# A Nanobody Against the Strands of a Thioesterase Superfamily Protein

A glutamate sat among valines, alanines and threonines on the strands of the target site, offering hydrogen bonds on a surface that also presented nonpolar side chains. The target was a thioesterase superfamily protein from Candidatus Jorgensenbacteria, or possibly one domain of it, and the binder was a nanobody of 124 residues. All structures and outcomes described here were predicted by computation, and none was measured.

Target sequence: MKVVVDGSDIDEYCHKNYKAYPRLFEPAQDAFMNERGIGFAAIEQLFGLRSPVKLMEVAYHQELREGDEVEITTEVSVGNTSITYYQAATKDGVVAAEMKLVVVLTTSEGPARIPDEIRAKLK

Starting nanobody: QVQLVESGGGLVQAGGSLKVSCAASGRSFSNYEFAWFRQAPGKEREFVSGITLLGLAFYADSVKGRFTISRDNTKNTVSLQMDSLKPEDTAVYYCAAAYPGGGRIDRPEDYAYWGQGTQVTVSS

Residues are numbered sequentially along each chain, without an antibody numbering scheme. At the start, the binder's second complementarity-determining loop, CDR2, lay against the strands, where its Thr52, Leu53 and Leu54 formed hydrogen bonds with target Glu98. CDR3 reached target His61 and Gly93 in nearby loops. Each design was made from the best binder so far, called the template, and compared with it.

## The CDR1 and CDR3 margins

The first design carried Glu33→Met, at a CDR1 position with no lasting contact with the target. It ranked higher and became the template. Methionine made no steady contact either, so direct interactions did not explain the gain. Removing a negative charge from a binder that faced target Glu98 may have helped.

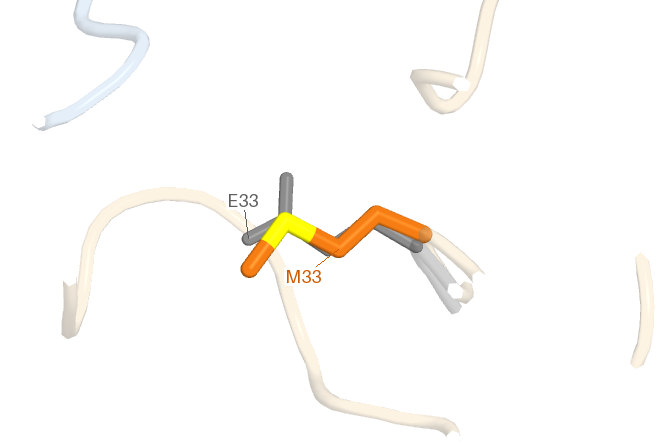
Glu33→Met is shown with the old side chain gray and the new one orange, while target residues, blue in these close-ups, are too distant to appear. Dashes in these pictures mark polar contacts in a single prediction; the text follows the consensus of the predictions, so the two can differ.

Pro100→Ala altered a CDR3 residue that rested against target His61. The design ranked lower, and proline stayed. Alanine still met His61, which suggested that proline contributed something beyond contact, perhaps the restraint its ring places on the backbone.

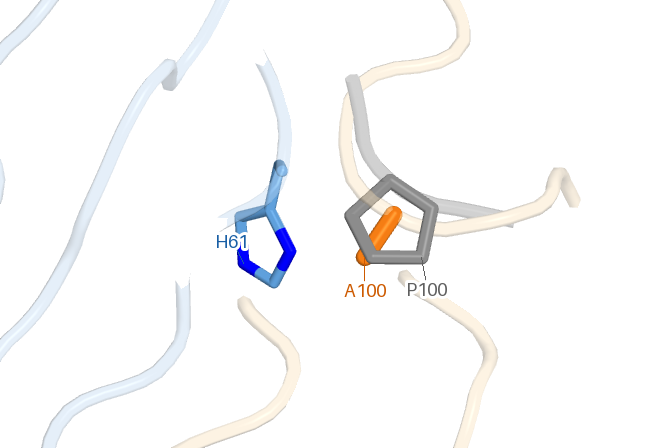
Pro100→Ala is shown beside target His61.

## The strands and their neighboring loops

In Leu54→Phe + Phe58→Tyr, both replacements fell in CDR2. Leu54 lay against target Glu57, Val58, Ala59, Glu98, Met99 and Lys100, whereas Phe58 only grazed target Thr73, Thr90 and Val95. The ranking hardly moved, and the template was kept. Phe54 preserved the leucine's contacts, including the backbone hydrogen bond to Glu98, and Tyr58 remained loosely engaged. Binder Thr52 gained packing against target Val95 and Glu98, and binder Ile105 a backbone hydrogen bond with target Gly93. Position 54 apparently had room for a larger hydrophobic group.

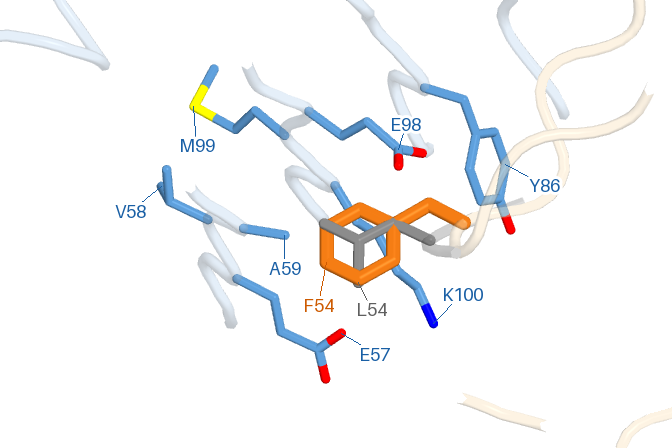
Leu54→Phe is shown among target Glu57, Val58, Ala59, Tyr86, Glu98, Met99 and Lys100.

Leu53→Asn + Pro100→His changed residues that both leaned on target His61, with Leu53 also making a backbone hydrogen bond to target Glu98. This design ranked far lower. Both new side chains only brushed His61 and the hydrogen bond disappeared, although binder Arg104 picked up target Val94. Loosening around His61 and Glu98 was a plausible cause, but the effects of the replacements could not be separated.

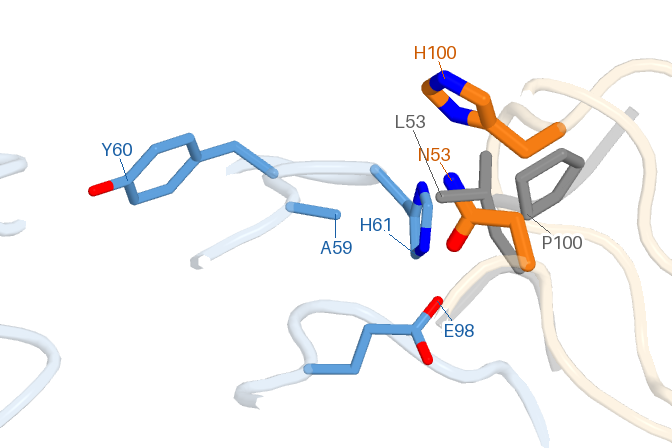
Leu53→Asn + Pro100→His is shown with target Ala59, Tyr60, His61 and Glu98.

Arg104→Thr shortened the CDR3 side chain that lay against target Gly93. The result ranked lower than the template. Threonine kept that contact, leaving the decline without a clear explanation. Arginine's positive charge may have suited a target loop that also contained Asp92.

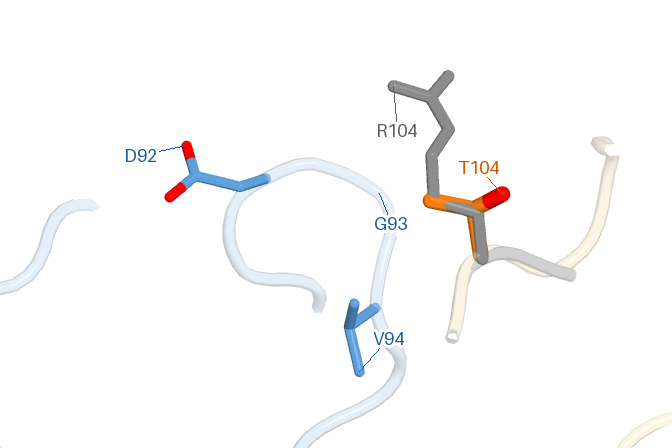
Arg104→Thr is shown near target Asp92, Gly93 and Val94.

Leu54→Thr + Phe58→Pro replaced the leucine spanning the strands around target Val58 and Met99, along with the phenylalanine that skimmed target Thr73. The design ranked far lower, and no reliable bound arrangement was predicted. Threonine offers less nonpolar surface than leucine, and proline can disrupt a strand, so either could have been responsible.

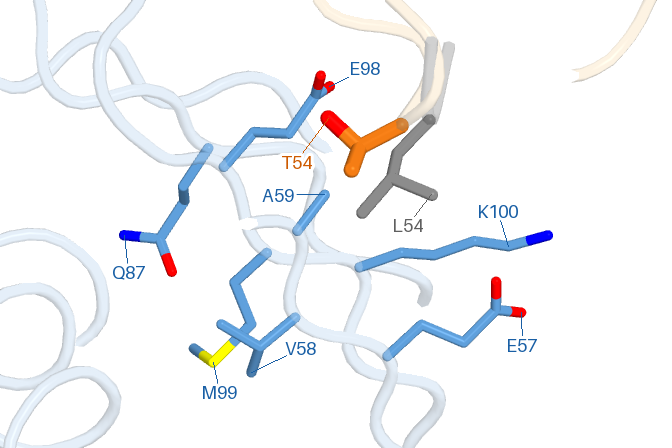
Leu54→Thr, with the variant overlaid on the template's pose, is shown near target Glu57, Val58, Ala59, Gln87, Glu98, Met99 and Lys100.

## Around target Tyr86, Thr73 and Val94

Gly55→Ser added a small side chain where the binder had only faint contact with target Tyr86 and Glu98. It ranked about level with the template and was not adopted. Serine settled against Tyr86, so a small group seemed to fit there without offering an advantage.

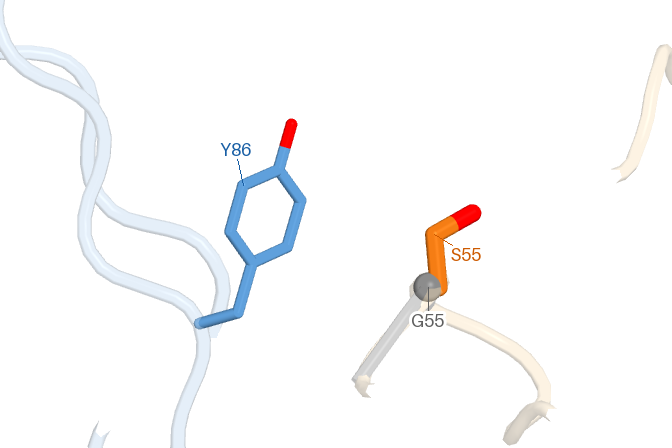
Gly55→Ser is shown next to target Tyr86.

Gly55→Glu + Gly101→Leu changed the same glycine and another in CDR3, which lightly touched target His61, Gln62, Val94 and Val95. The pair ranked lower. Glu55 met target Tyr86 and formed a salt bridge with target Lys100, while Leu101 retained only a slight contact with His61. The salt bridge may have been too little to repay the cost of placing large side chains in glycine-containing loops.

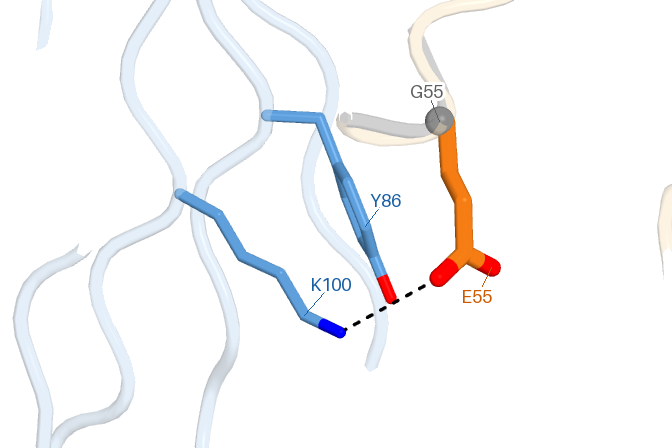
Gly55→Glu is shown with target Tyr86 and Lys100.

Phe58→Tyr + Gly102→Arg involved residues with marginal contacts, Phe58 with target Thr73, Thr90 and Val95, and Gly102 with target Val94. This design ranked higher, and both replacements entered the template. Tyr58 now rested against Thr73, a reasonable neighbor for a ring with a polar tip, while Arg102 still only grazed Val94. Tyr58 had appeared earlier in a design of unchanged rank, and neither replacement was tested alone, so the credit belonged to the pair.

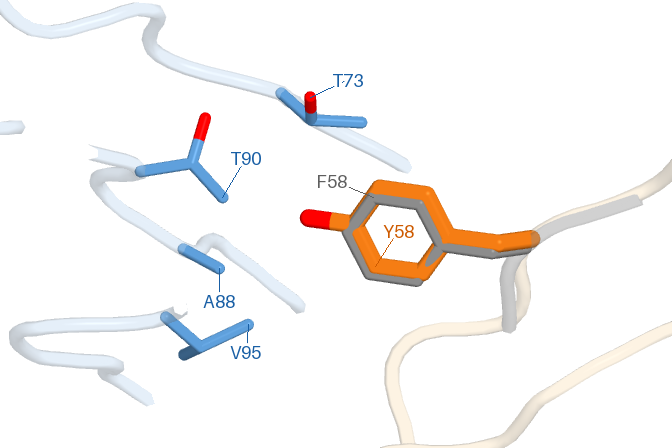
Phe58→Tyr is shown with target Thr73, Ala88, Thr90 and Val95.

Tyr111→Trp enlarged a CDR3 residue that had no persistent target contact. The rank stayed about the same, and tyrosine was retained. Tryptophan did not engage the target either. Elsewhere, binder Met33 met target Val95, and binder Gly101 and Ile105 formed backbone hydrogen bonds with target Val95 and Gly93, respectively. Added contacts in a model were therefore no guarantee of a higher rank.

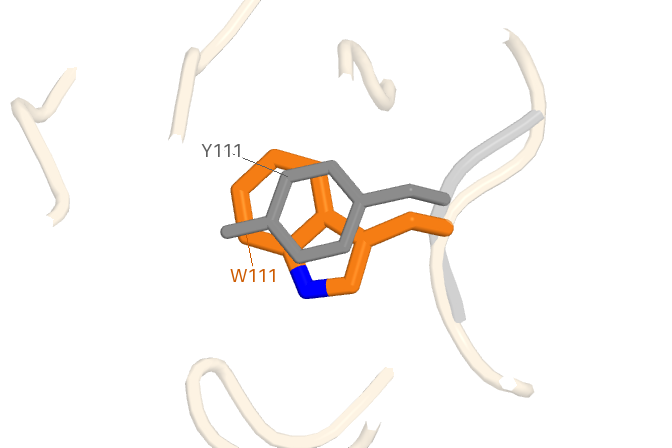
Tyr111→Trp is shown with no target residue near enough to draw.

## The CDR2 tip and target Glu98

Leu53→Lys + Leu54→Thr exchanged adjacent leucines, the first resting on target His61 and the second spanning the strands, each with a backbone hydrogen bond to target Glu98. The design ranked far lower and could not be placed on the target with confidence. The loop tip had probably lost too much hydrophobic surface, although this design alone could not show which leucine mattered more.

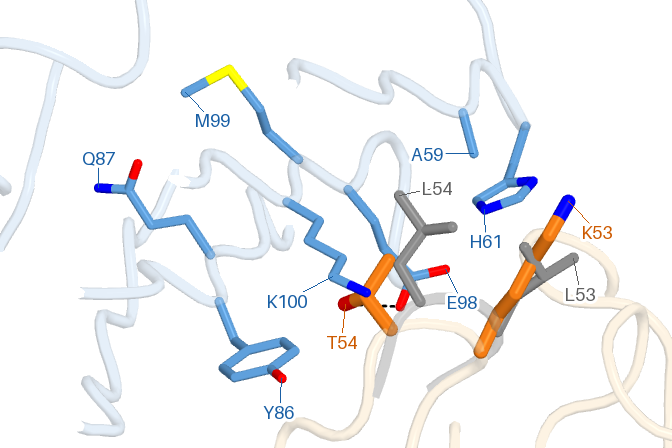
Leu53→Lys + Leu54→Thr is shown with target Ala59, His61, Tyr86, Gln87, Glu98, Met99 and Lys100.

Gly55→Trp put the largest side chain where glycine had skimmed target Tyr86 and Glu98. A lower rank followed. Tryptophan lay against Tyr86, and binder Thr52 gained packing with Glu98, so lost contacts were not the explanation. Since serine had been tolerated and the glutamate design had also fallen, this position seemed to prefer small residues.

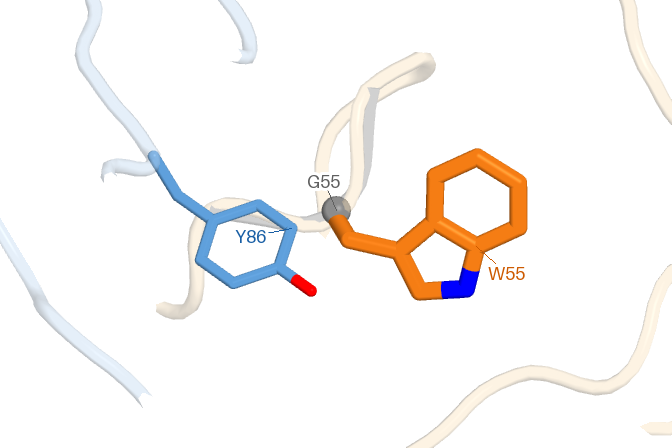
Gly55→Trp is shown beside target Tyr86.

Leu53→Lys + Ala98→Ile changed the leucine on target His61 and a CDR3 alanine with no regular target contact. The combination ranked higher and became the template. Lys53 gave up the His61 packing but kept the backbone hydrogen bond to target Glu98, which Asn53 had lost. Ile98 made no steady target contact. Lysine may have complemented the nearby negative charge, or isoleucine may have supported CDR3 from within, but neither effect was isolated.

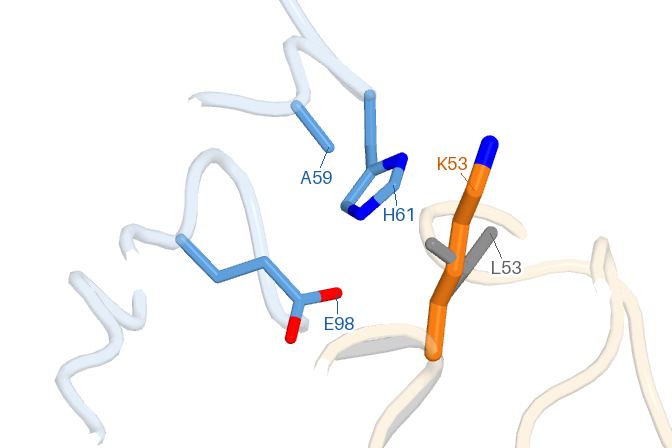
Leu53→Lys is shown with target Ala59, His61 and Glu98.

Leu54→Thr was then made alone, at the residue covering target Glu57 to Ala59 and Glu98 to Lys100. It ranked far lower. Threonine kept the backbone hydrogen bond to Glu98 and added another hydrogen bond to it, and binder Ile105 bonded to the backbone of target Gly93. However, packing against target Val58, Ala59, Met99 and Lys100 was lost. Hydrogen bonds apparently could not substitute for broad nonpolar coverage, which could also account for both earlier Thr54 designs.

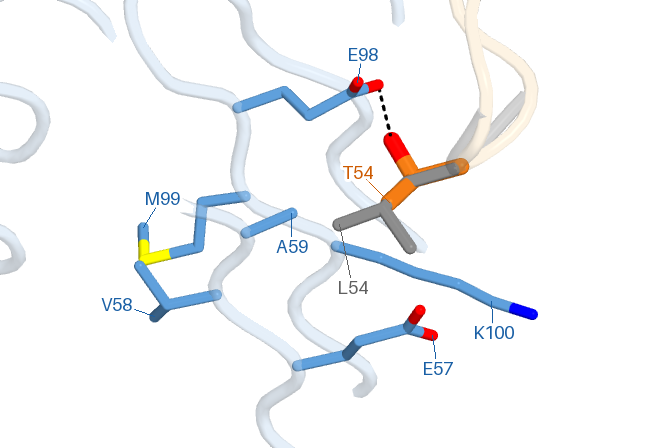
Leu54→Thr is shown among target Glu57, Val58, Ala59, Glu98, Met99 and Lys100.

## The strand surfaces beneath binder Leu56 and Leu54

In Met33→Ala + Leu56→Tyr, the outgoing methionine just reached target Val95, and the leucine lay across target Thr73, Glu75, Tyr86, Gln87 and Ala88. This design ranked far lower. Tyr56 kept those neighbors, added target Thr74 and formed a hydrogen bond with Thr73, while binder Tyr58 shifted from Thr73 to Val95. Ala33 had no steady contact. The larger ring may have displaced Tyr58, though losing methionine could also have mattered.

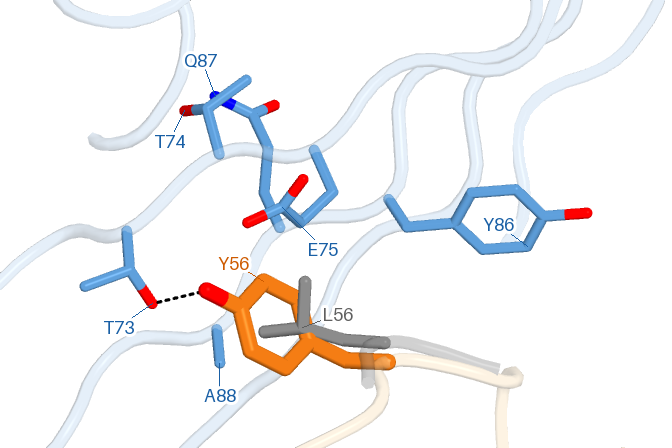
Leu56→Tyr is shown with target Thr73, Thr74, Glu75, Tyr86, Gln87 and Ala88.

Leu54→Asn + Arg104→Ala replaced the leucine over target Val58 and Met99 and the arginine beside target Gly93. The design fell far lower in rank, with no dependable placement on the target. A short polar residue at position 54 and the loss of Arg104 had each been costly alone, so both probably contributed.

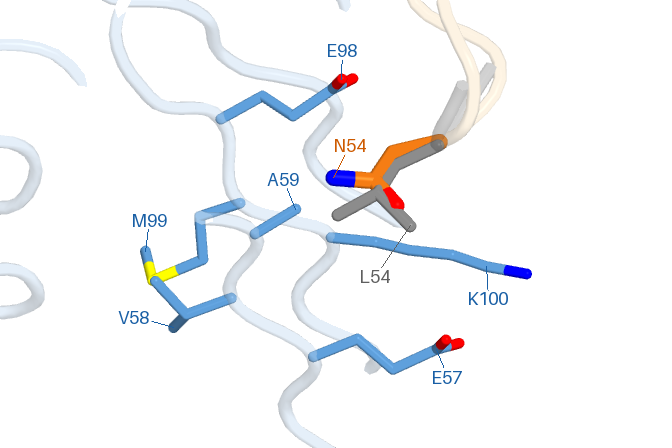
Leu54→Asn, with the variant overlaid on the template's pose, is shown near target Glu57, Val58, Ala59, Glu98, Met99 and Lys100.

Met33→Phe + Leu56→Ile revisited the methionine near target Val95 and the leucine reaching from target Thr73 to Ala88. It ranked lower, leaving the template unchanged. Phe33 engaged target His61, Val95 and Glu98, but Ile56 lost target Thr73 and Glu75, and binder Tyr58 also left Thr73. Isoleucine branches closer to the backbone than leucine and may have fitted this patch less well, although a cost from Phe33 could not be excluded.

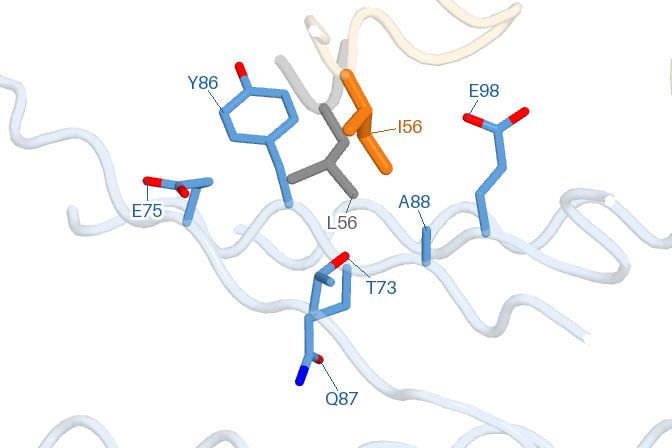
Leu56→Ile is shown with target Thr73, Glu75, Tyr86, Gln87, Ala88 and Glu98.

## The whole interface

The best design carried Glu33→Met + Leu53→Lys + Phe58→Tyr + Ala98→Ile + Gly102→Arg. It ranked far higher than the starting nanobody, and its interface was predicted with moderate confidence.

Final nanobody: QVQLVESGGGLVQAGGSLKVSCAASGRSFSNYMFAWFRQAPGKEREFVSGITKLGLAYYADSVKGRFTISRDNTKNTVSLQMDSLKPEDTAVYYCAAIYPGRGRIDRPEDYAYWGQGTQVTVSS

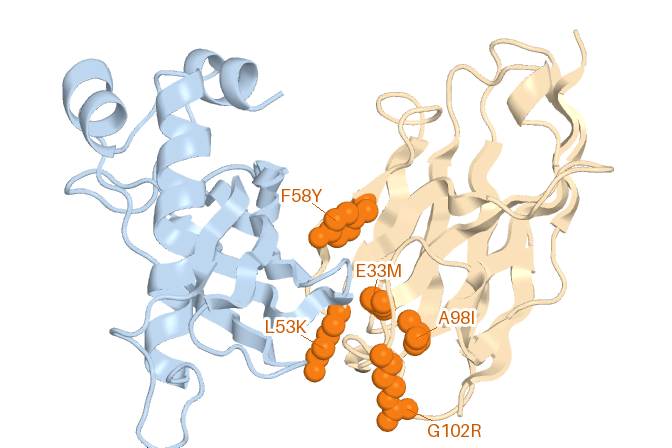
The final complex is shown with the target pale blue, the binder pale orange and the side chains that differ from the start as orange spheres.

The predictions favored an interface carried by CDR2. Binder position 54 called for a large hydrophobic residue across the strands, with leucine retained and phenylalanine apparently tolerated. Leucine was preferred at 56, although its alternatives were tested only in pairs. Binder Thr52 and the backbone hydrogen bonds at 53 and 54 engaged target Glu98, while binder Tyr58 met target Thr73. In CDR3, Pro100, Gly101 and Arg104 supported the interface at target His61, Gln62 and Gly93, respectively.

The predictions also favored methionine over glutamate at binder position 33, Lys53 together with Ile98, and Tyr58 together with Arg102. They disfavored short polar residues at 54, bulk at 55 and the loss of Pro100 or Arg104. Extra hydrogen bonds or a salt bridge did not rescue the designs that made such changes in CDR2.